Target, the protein with UniProt accession B9LUV3 (residues written without a prefix): MVSLGLVVARFNDSVTEPMAEAAREAATDRDAVIVDEVSVPGAYDSPLAADRLARRDDVDAVAVVGAIVTGDTDHDHVIASATADKLTQVSLDRDTPVTFGVSGPGMSGAEARERIDKGADAAEAAIDLADELD

Starting antibody Fv (heavy chain H: and light chain L:, each numbered sequentially): VH: QVQLVQSGAEVKKPGASVKVSCKGSGYTFTKYWMHWVRQAPGQRLEWIGEIYPGDSDTYYNQKFKGRVTLTVDISASTAYMELSSLRSEDTAVYYCARGRWVYKTGDYMDVWGQGTLVTVSS VL: DVVMTQSPLSLPVTPGEPASISCRSSQSLLHSRGNTYLSWYLQKPGQSPQLLIYGISNRFSGVPDRFSGSGSGTDFTLKISRVEAEDVGVYYCMQGTHQPYTFGQGTKVEIK

In silico complex, binder last:
């Protein structure tokens, strides 16, 4: 049974709240347990929260859900890449899977609903990694 | 008691614009989607789009491409739908409707405004 | 756009008898992770639409238990176990799986 930490960004909660719901449902469907959930202002703030969760002995993996929705600028893509880079560093530093379910800029209505599924994808990937690498 | 109260009926000429308001009360305005739906005489309901007041996330039916703008005024708990370049086929009752997107059950419209008749005639 | 087709379009009923309304979509309403976003609305004469059923089969608060929804994939049904006079109006199904959201043509239920 995998024990997960979940980080949820509040920015763009029209997307991130449903993403978190999807992640919780995916964990339940896999018989995983979310042992703690941390809310942060934005996806940019998630690496510190993920680090705190990944340090815990009772956390096997961390899933992060967030949104970066500010338009189709090069700046927004650089910000998303920096966040993903730091989350990867947390994963390596803590020897703990850290997955990142993020929705990107430039979304249509149909694409917006597909963003919700990325929350479930992140939780499932975290569970799969915890199982495979253990 | 959740209520949505819309602005009054409008008569417009082709080519003009109309802006319909929808004031919400009895709930946390920023935590629910506001949908706009219209119904031409004798026709089915037609979804125009939705806006989330909490972050202004907005989605439009492509049929109204470039002619519709959804906005909100959070301090007034009021949503607006502006439709430009009006045609006679835009004559319809326009509804606002509150929705909350839930992962298991999707987006459904649980409270509706009273409707605003917009008549486009020359 | 997903086309929603209702059957019948006109449904005269005798009070106390059951009614059944079919709604069919032009493509599957099954979302990528198994959820289906199908809802039913009633528009009584001279009124705004009101929500009856969401997520295929969930009755909205205050909706009598004589209303039930069922279905999957592309085929959905609203049933009224015993029609009452207050149930007259036009019933619409709506799909919310694919944007734009689309409604059926409506089924006019009336007392014969």

All structures and binding changes below were predicted by a model, not measured.

## Trial 1

The mutations were H:Lys31 to Asn, H:Trp101 to Val and L:Arg33 to Tyr. On the target, the lysine had paired with Asp13, the tryptophan had rested on Pro18, Arg113 and Ile116, and the arginine had formed salt bridges with Asp121 and Glu124. With these built in, the target was predicted to find the binder a far looser partner, so the starting design remained the incumbent. No reliable pose emerged, though lost charge pairing was a plausible cause.

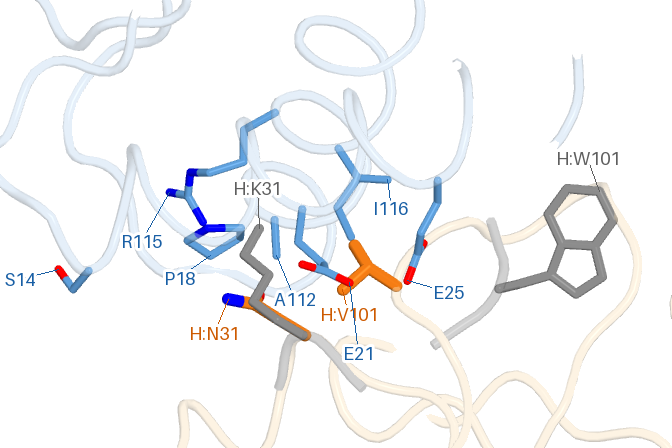
H:Trp101 to Val and H:Lys31 to Asn, with the old binder overlaid on the new pose: old side chains gray, new ones orange, and target residues, including Pro18 and Ile116, blue. Dashes in these pictures mark polar contacts in a single prediction; the discussion ignores those that don't recur across predictions.

## Trial 2

This trial changed H:Tyr59 to Gln, H:Trp101 to Phe and L:Gln99 to Tyr. H:Tyr59 had hydrogen-bonded to Arg115 and, like L:Gln99, lain against Gly109. Checked in silico, the set looked like a wash and was dropped. H:Phe101 kept the tryptophan's contacts and L:Tyr99 reached Ala112, but H:Gln59 only grazed the target, so gains and losses may have cancelled.

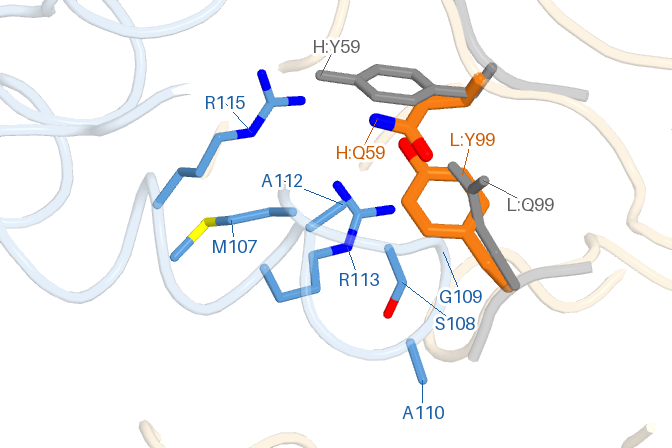
H:Tyr59 to Gln and L:Gln99 to Tyr, with target Gly109, Ala112 and Arg115.

## Trial 3

H:Gly99 to Asp, H:Val102 to Thr, H:Asp107 to Ser, L:His31 to Tyr and L:Gln99 to Tyr came together. Only H:Asp107, paired with Arg113, and L:Gln99, against Gly109, had made firm contacts. Taken as a whole, the variant was predicted to bind slightly more tightly, and it became the incumbent. Both tyrosines packed against Arg113 and hydrogen-bonded to it, perhaps outweighing the lost salt bridge, since aromatic rings suit arginine's flat, charged end.

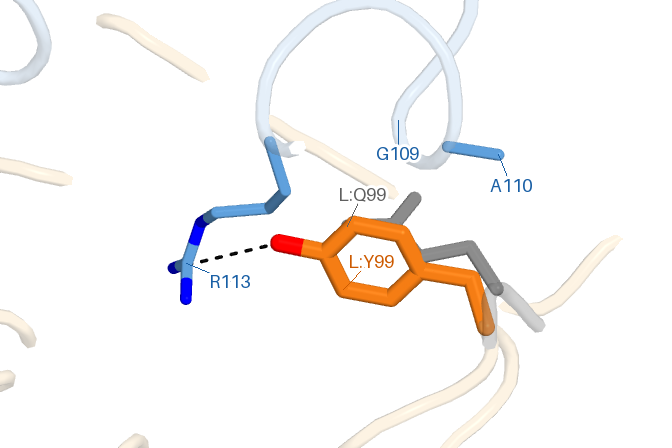
L:Gln99 to Tyr, with target Gly109, Ala110 and Arg113.

## Trial 4

Next came H:Lys31 to Arg, H:Asp99 to Gly and L:Arg59 to Thr. Only the lysine had engaged the target, at Asp13. Computationally, this binder compared slightly unfavorably with the incumbent and was discarded. H:Arg31 kept the charge but lost the salt bridge, a likely though unisolated cause.

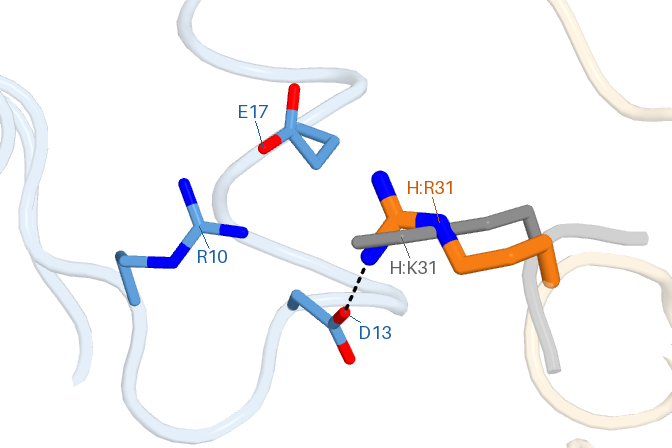
H:Lys31 to Arg, with target Arg10, Asp13 and Glu17.

## Trial 5

The mutations were H:Trp33 to Gln, H:Glu50 to Gln, L:Arg33 to Lys and L:Tyr101 to Gln. H:Trp33 had touched Ser14, H:Glu50 and L:Tyr101 had held Arg113, and L:Arg33 had bridged to Asp117, Asp121 and Glu124. So engineered, the binder was expected to make a much looser partner, and the incumbent stood. The pose was too uncertain to interpret, but disturbing several patches at once probably cost too much.

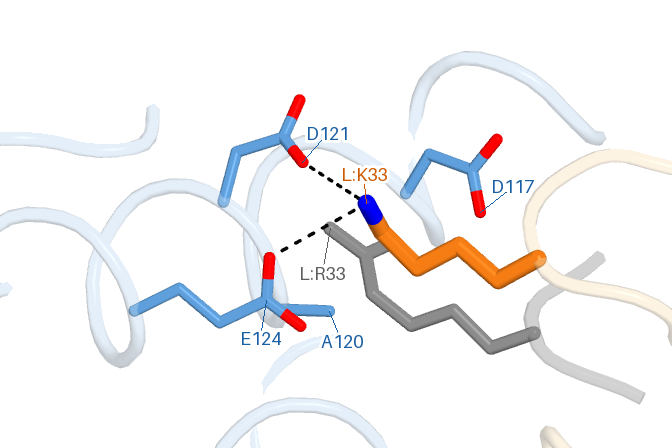
L:Arg33 to Lys, with target Asp117, Asp121 and Glu124.

## Trial 6

This trial combined H:Asp55 to Thr, H:Thr102 to His, L:Ser32 to Thr, L:Arg33 to Val and L:Tyr99 to Gln. The old residues had supplied hydrogen bonds to Asn12, Ser14, Arg113 and Asp117, besides the salt bridges of L:Arg33. In silico, it looked like a large downgrade and was rejected. The model could not place the binder confidently. Valine cannot pair with acids, which may have contributed.

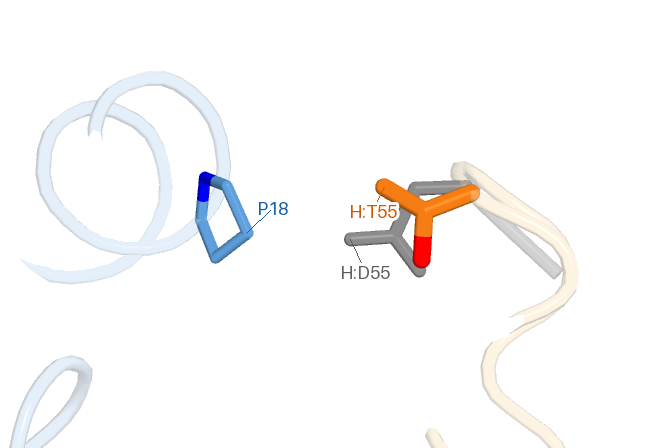
H:Asp55 to Thr, with target Pro18 and the old binder overlaid on the new pose.

## Trial 7

The set comprised H:Asp99 to Gly, L:Tyr31 to Trp, L:Asn35 to Lys, L:Arg59 to Thr and L:Gly96 to Ser. Only L:Tyr31 had made steady contact, with Arg113 and Asp117. Taken together, these were predicted to tighten binding, and the variant became the incumbent. L:Lys35 paired with Glu25, L:Ser96 made a backbone hydrogen bond to Arg113, and L:Trp31 lay against that arginine. The added polar contacts plausibly helped, although none was tested alone.

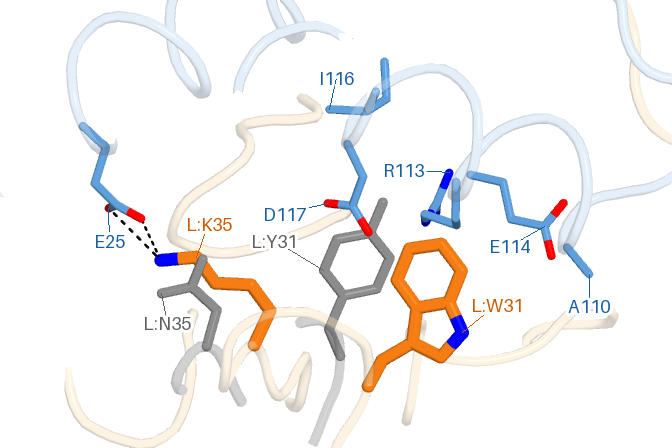
L:Tyr31 to Trp and L:Asn35 to Lys, with target Glu25 and Arg113.

## Trial 8

H:Gly54 to Ser accompanied H:Asp57 to Asn and H:Ser107 to Asp. Only H:Asp57 had a steady partner, Ser14. Computationally, the variant bound comparably to the incumbent, which stayed. H:Asn57 preserved the Ser14 hydrogen bond, while H:Ser54 gained one to Asp13 and H:Tyr52 lost its own, apparently an even trade.

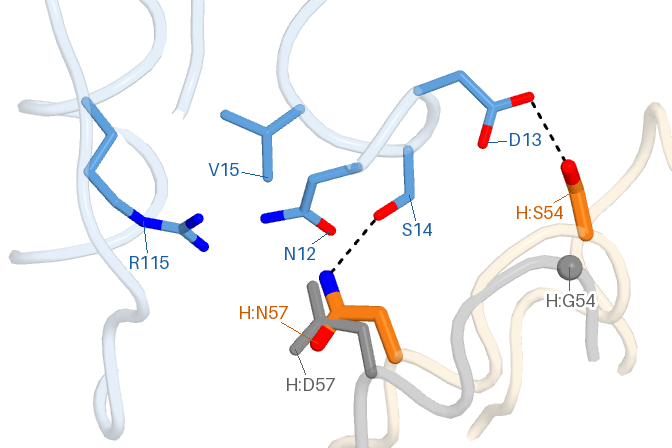
H:Asp57 to Asn and H:Gly54 to Ser, with target Asp13 and Ser14.

## Trial 9

H:Asp57 to Asn and H:Ser107 to Asp returned with H:Lys104 to Arg. The lysine's backbone had hydrogen-bonded to Glu21. The target was predicted to find this an essentially unchanged partner, and nothing was kept. H:Arg104 formed a salt bridge with Glu25, perhaps adding little because L:Lys35 already served that acid.

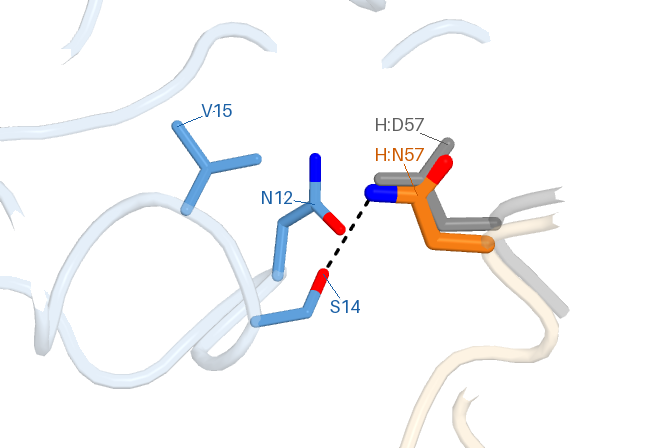
H:Asp57 to Asn, with target Asn12, Ser14 and Val15.

## Trial 10

H:Lys104 to Arg, beside Glu21, was then tested singly. Checked in silico, it looked like a draw, leaving the incumbent in place. The backbone bond survived and the Glu25 bridge reappeared, while contacts around Arg113 shifted. Either basic side chain seemed adequate.

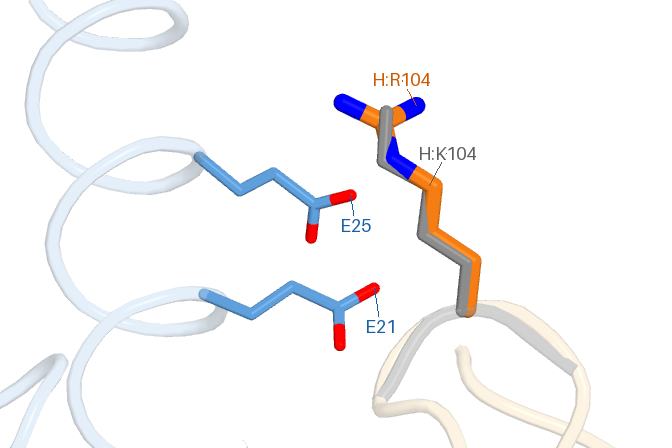
H:Lys104 to Arg, with target Glu21 and Glu25.

## Trial 11

L:Ser32 to His joined H:Asp57 to Asn and H:Ser107 to Asp. L:Ser32 had hydrogen-bonded to Asp117. Taken as a whole, the variant was expected to bind about as tightly as the incumbent and was set aside. H:Asp107 and H:Glu50 paired with Arg113 as L:Trp31 and L:Ser96 released it, and L:His32 merely leaned on Asp117. Exchanging the arginine's partners apparently brought no net benefit.

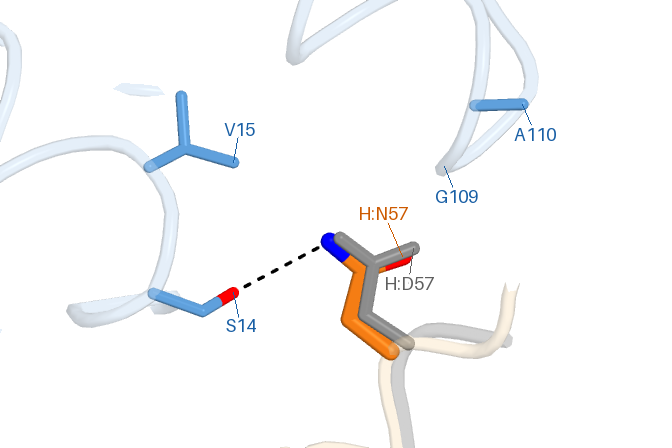
H:Asp57 to Asn, with target Ser14 and Gly109.

## Trial 12

The mutations were H:Asp57 to Asn, H:Arg100 to Lys, H:Lys104 to Arg and L:Ser39 to Asn. H:Asp57 had bonded to Ser14 and H:Lys104 to Glu21; the others had no lasting contact. Computationally, this binder held a slight edge and became the incumbent. Its contacts were unchanged and did not explain the gain.

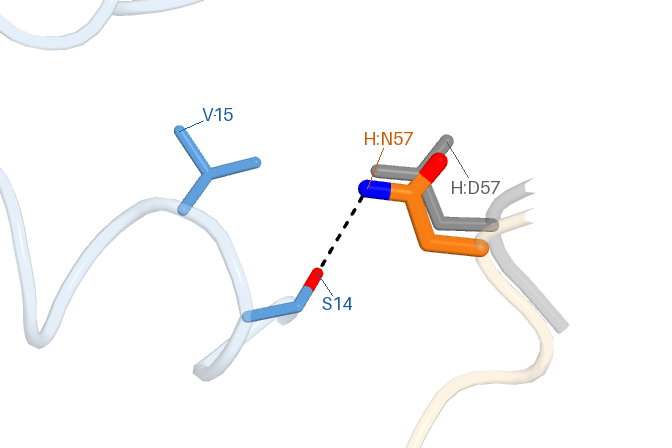
H:Asp57 to Asn, with target Ser14 and Val15.

## Trial 13

H:Trp101 to Gln removed the ring lying against Pro18, Arg113 and Ile116. With it engineered in, the binder was modelled as much the same partner, so the tryptophan stayed. Glutamine only brushed the target, but L:Trp31 gained a hydrogen bond to Asp117, and L:Tyr37 and L:Thr97 engaged Arg113, possibly compensating.

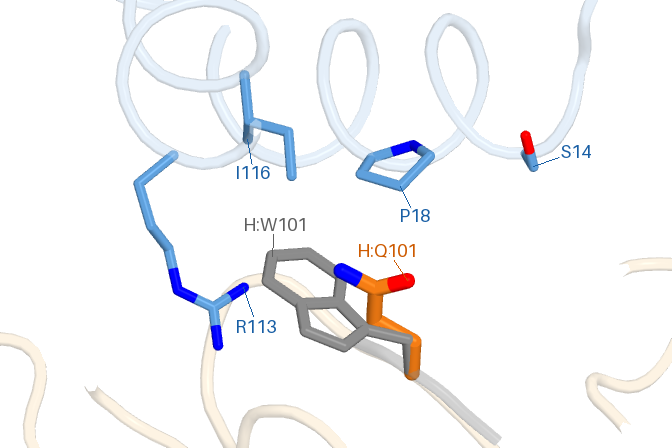
H:Trp101 to Gln, with target Pro18, Arg113 and Ile116.

## Trial 14

H:Ser107 to Asp was paired with L:Ser96 to Tyr. Only L:Ser96 had held the target, through a backbone bond to Arg113. In silico, the pair looked like a wash and was not adopted. H:Asp107 found no partner and L:Tyr96 kept the bond, probably because a backbone contact can tolerate different side chains.

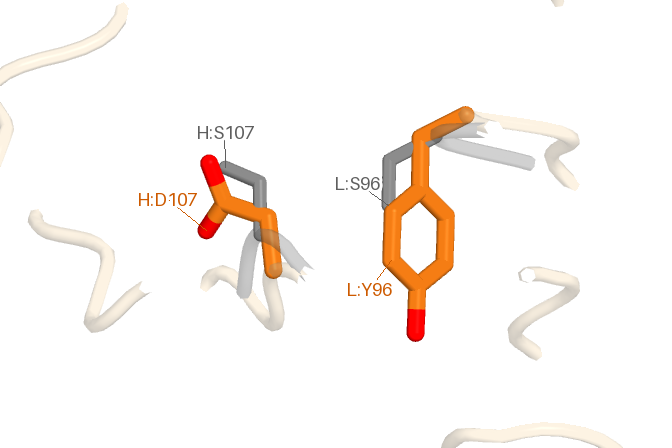
L:Ser96 to Tyr and H:Ser107 to Asp, with no target residue near enough to draw.

## The resulting design

The best design came from trial 12 and was predicted, with a confidently modelled interface, to bind far better than the start: VH: QVQLVQSGAEVKKPGASVKVSCKGSGYTFTKYWMHWVRQAPGQRLEWIGEIYPGDSNTYYNQKFKGRVTLTVDISASTAYMELSSLRSEDTAVYYCARGKWTYRTGSYMDVWGQGTLVTVSS VL: DVVMTQSPLSLPVTPGEPASISCRSSQSLLWSRGKTYLNWYLQKPGQSPQLLIYGISNTFSGVPDRFSGSGSGTDFTLKISRVEAEDVGVYYCMQSTHYPYTFGQGTKVEIK

It carried H:Asn57, H:Lys100, H:Thr102, H:Arg104, H:Ser107, L:Trp31, L:Lys35, L:Asn39, L:Thr59, L:Ser96 and L:Tyr99.

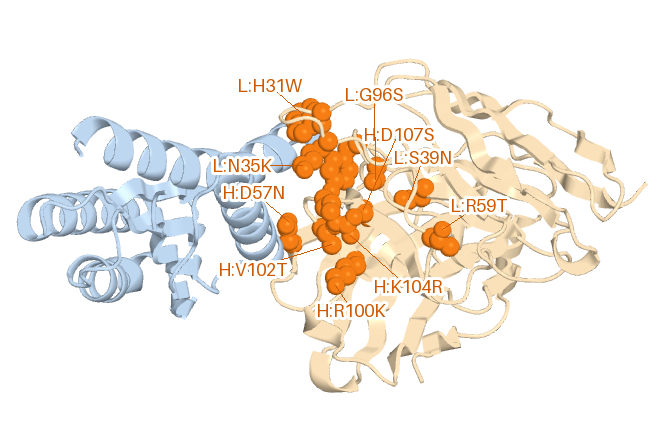
The final complex, target pale blue and binder pale orange, with side chains that differ from the start as orange spheres.

The predictions favored positive side chains facing the target's acids: L:Arg33 at Asp121 and Glu124, L:Lys35 at Glu25, and H:Lys31 at Asp13. They also favored aromatic rings, L:Trp31 and L:Tyr99, around Arg113. Elsewhere the best design retained H:Tyr103 across Glu21, Ala22 and Ile116, the rings of H:Trp33 and H:Tyr52 at Ser14, and small hydrogen-bonding residues at Ser14 (H:Asp55, H:Asn57) and Asp117 (L:Ser32).

H:Trp101 tolerated glutamine, and no set restoring H:Asp107 improved predicted binding. The main change to avoid was replacing L:Arg33, even with lysine: every large predicted loss included its replacement, although always alongside other mutations.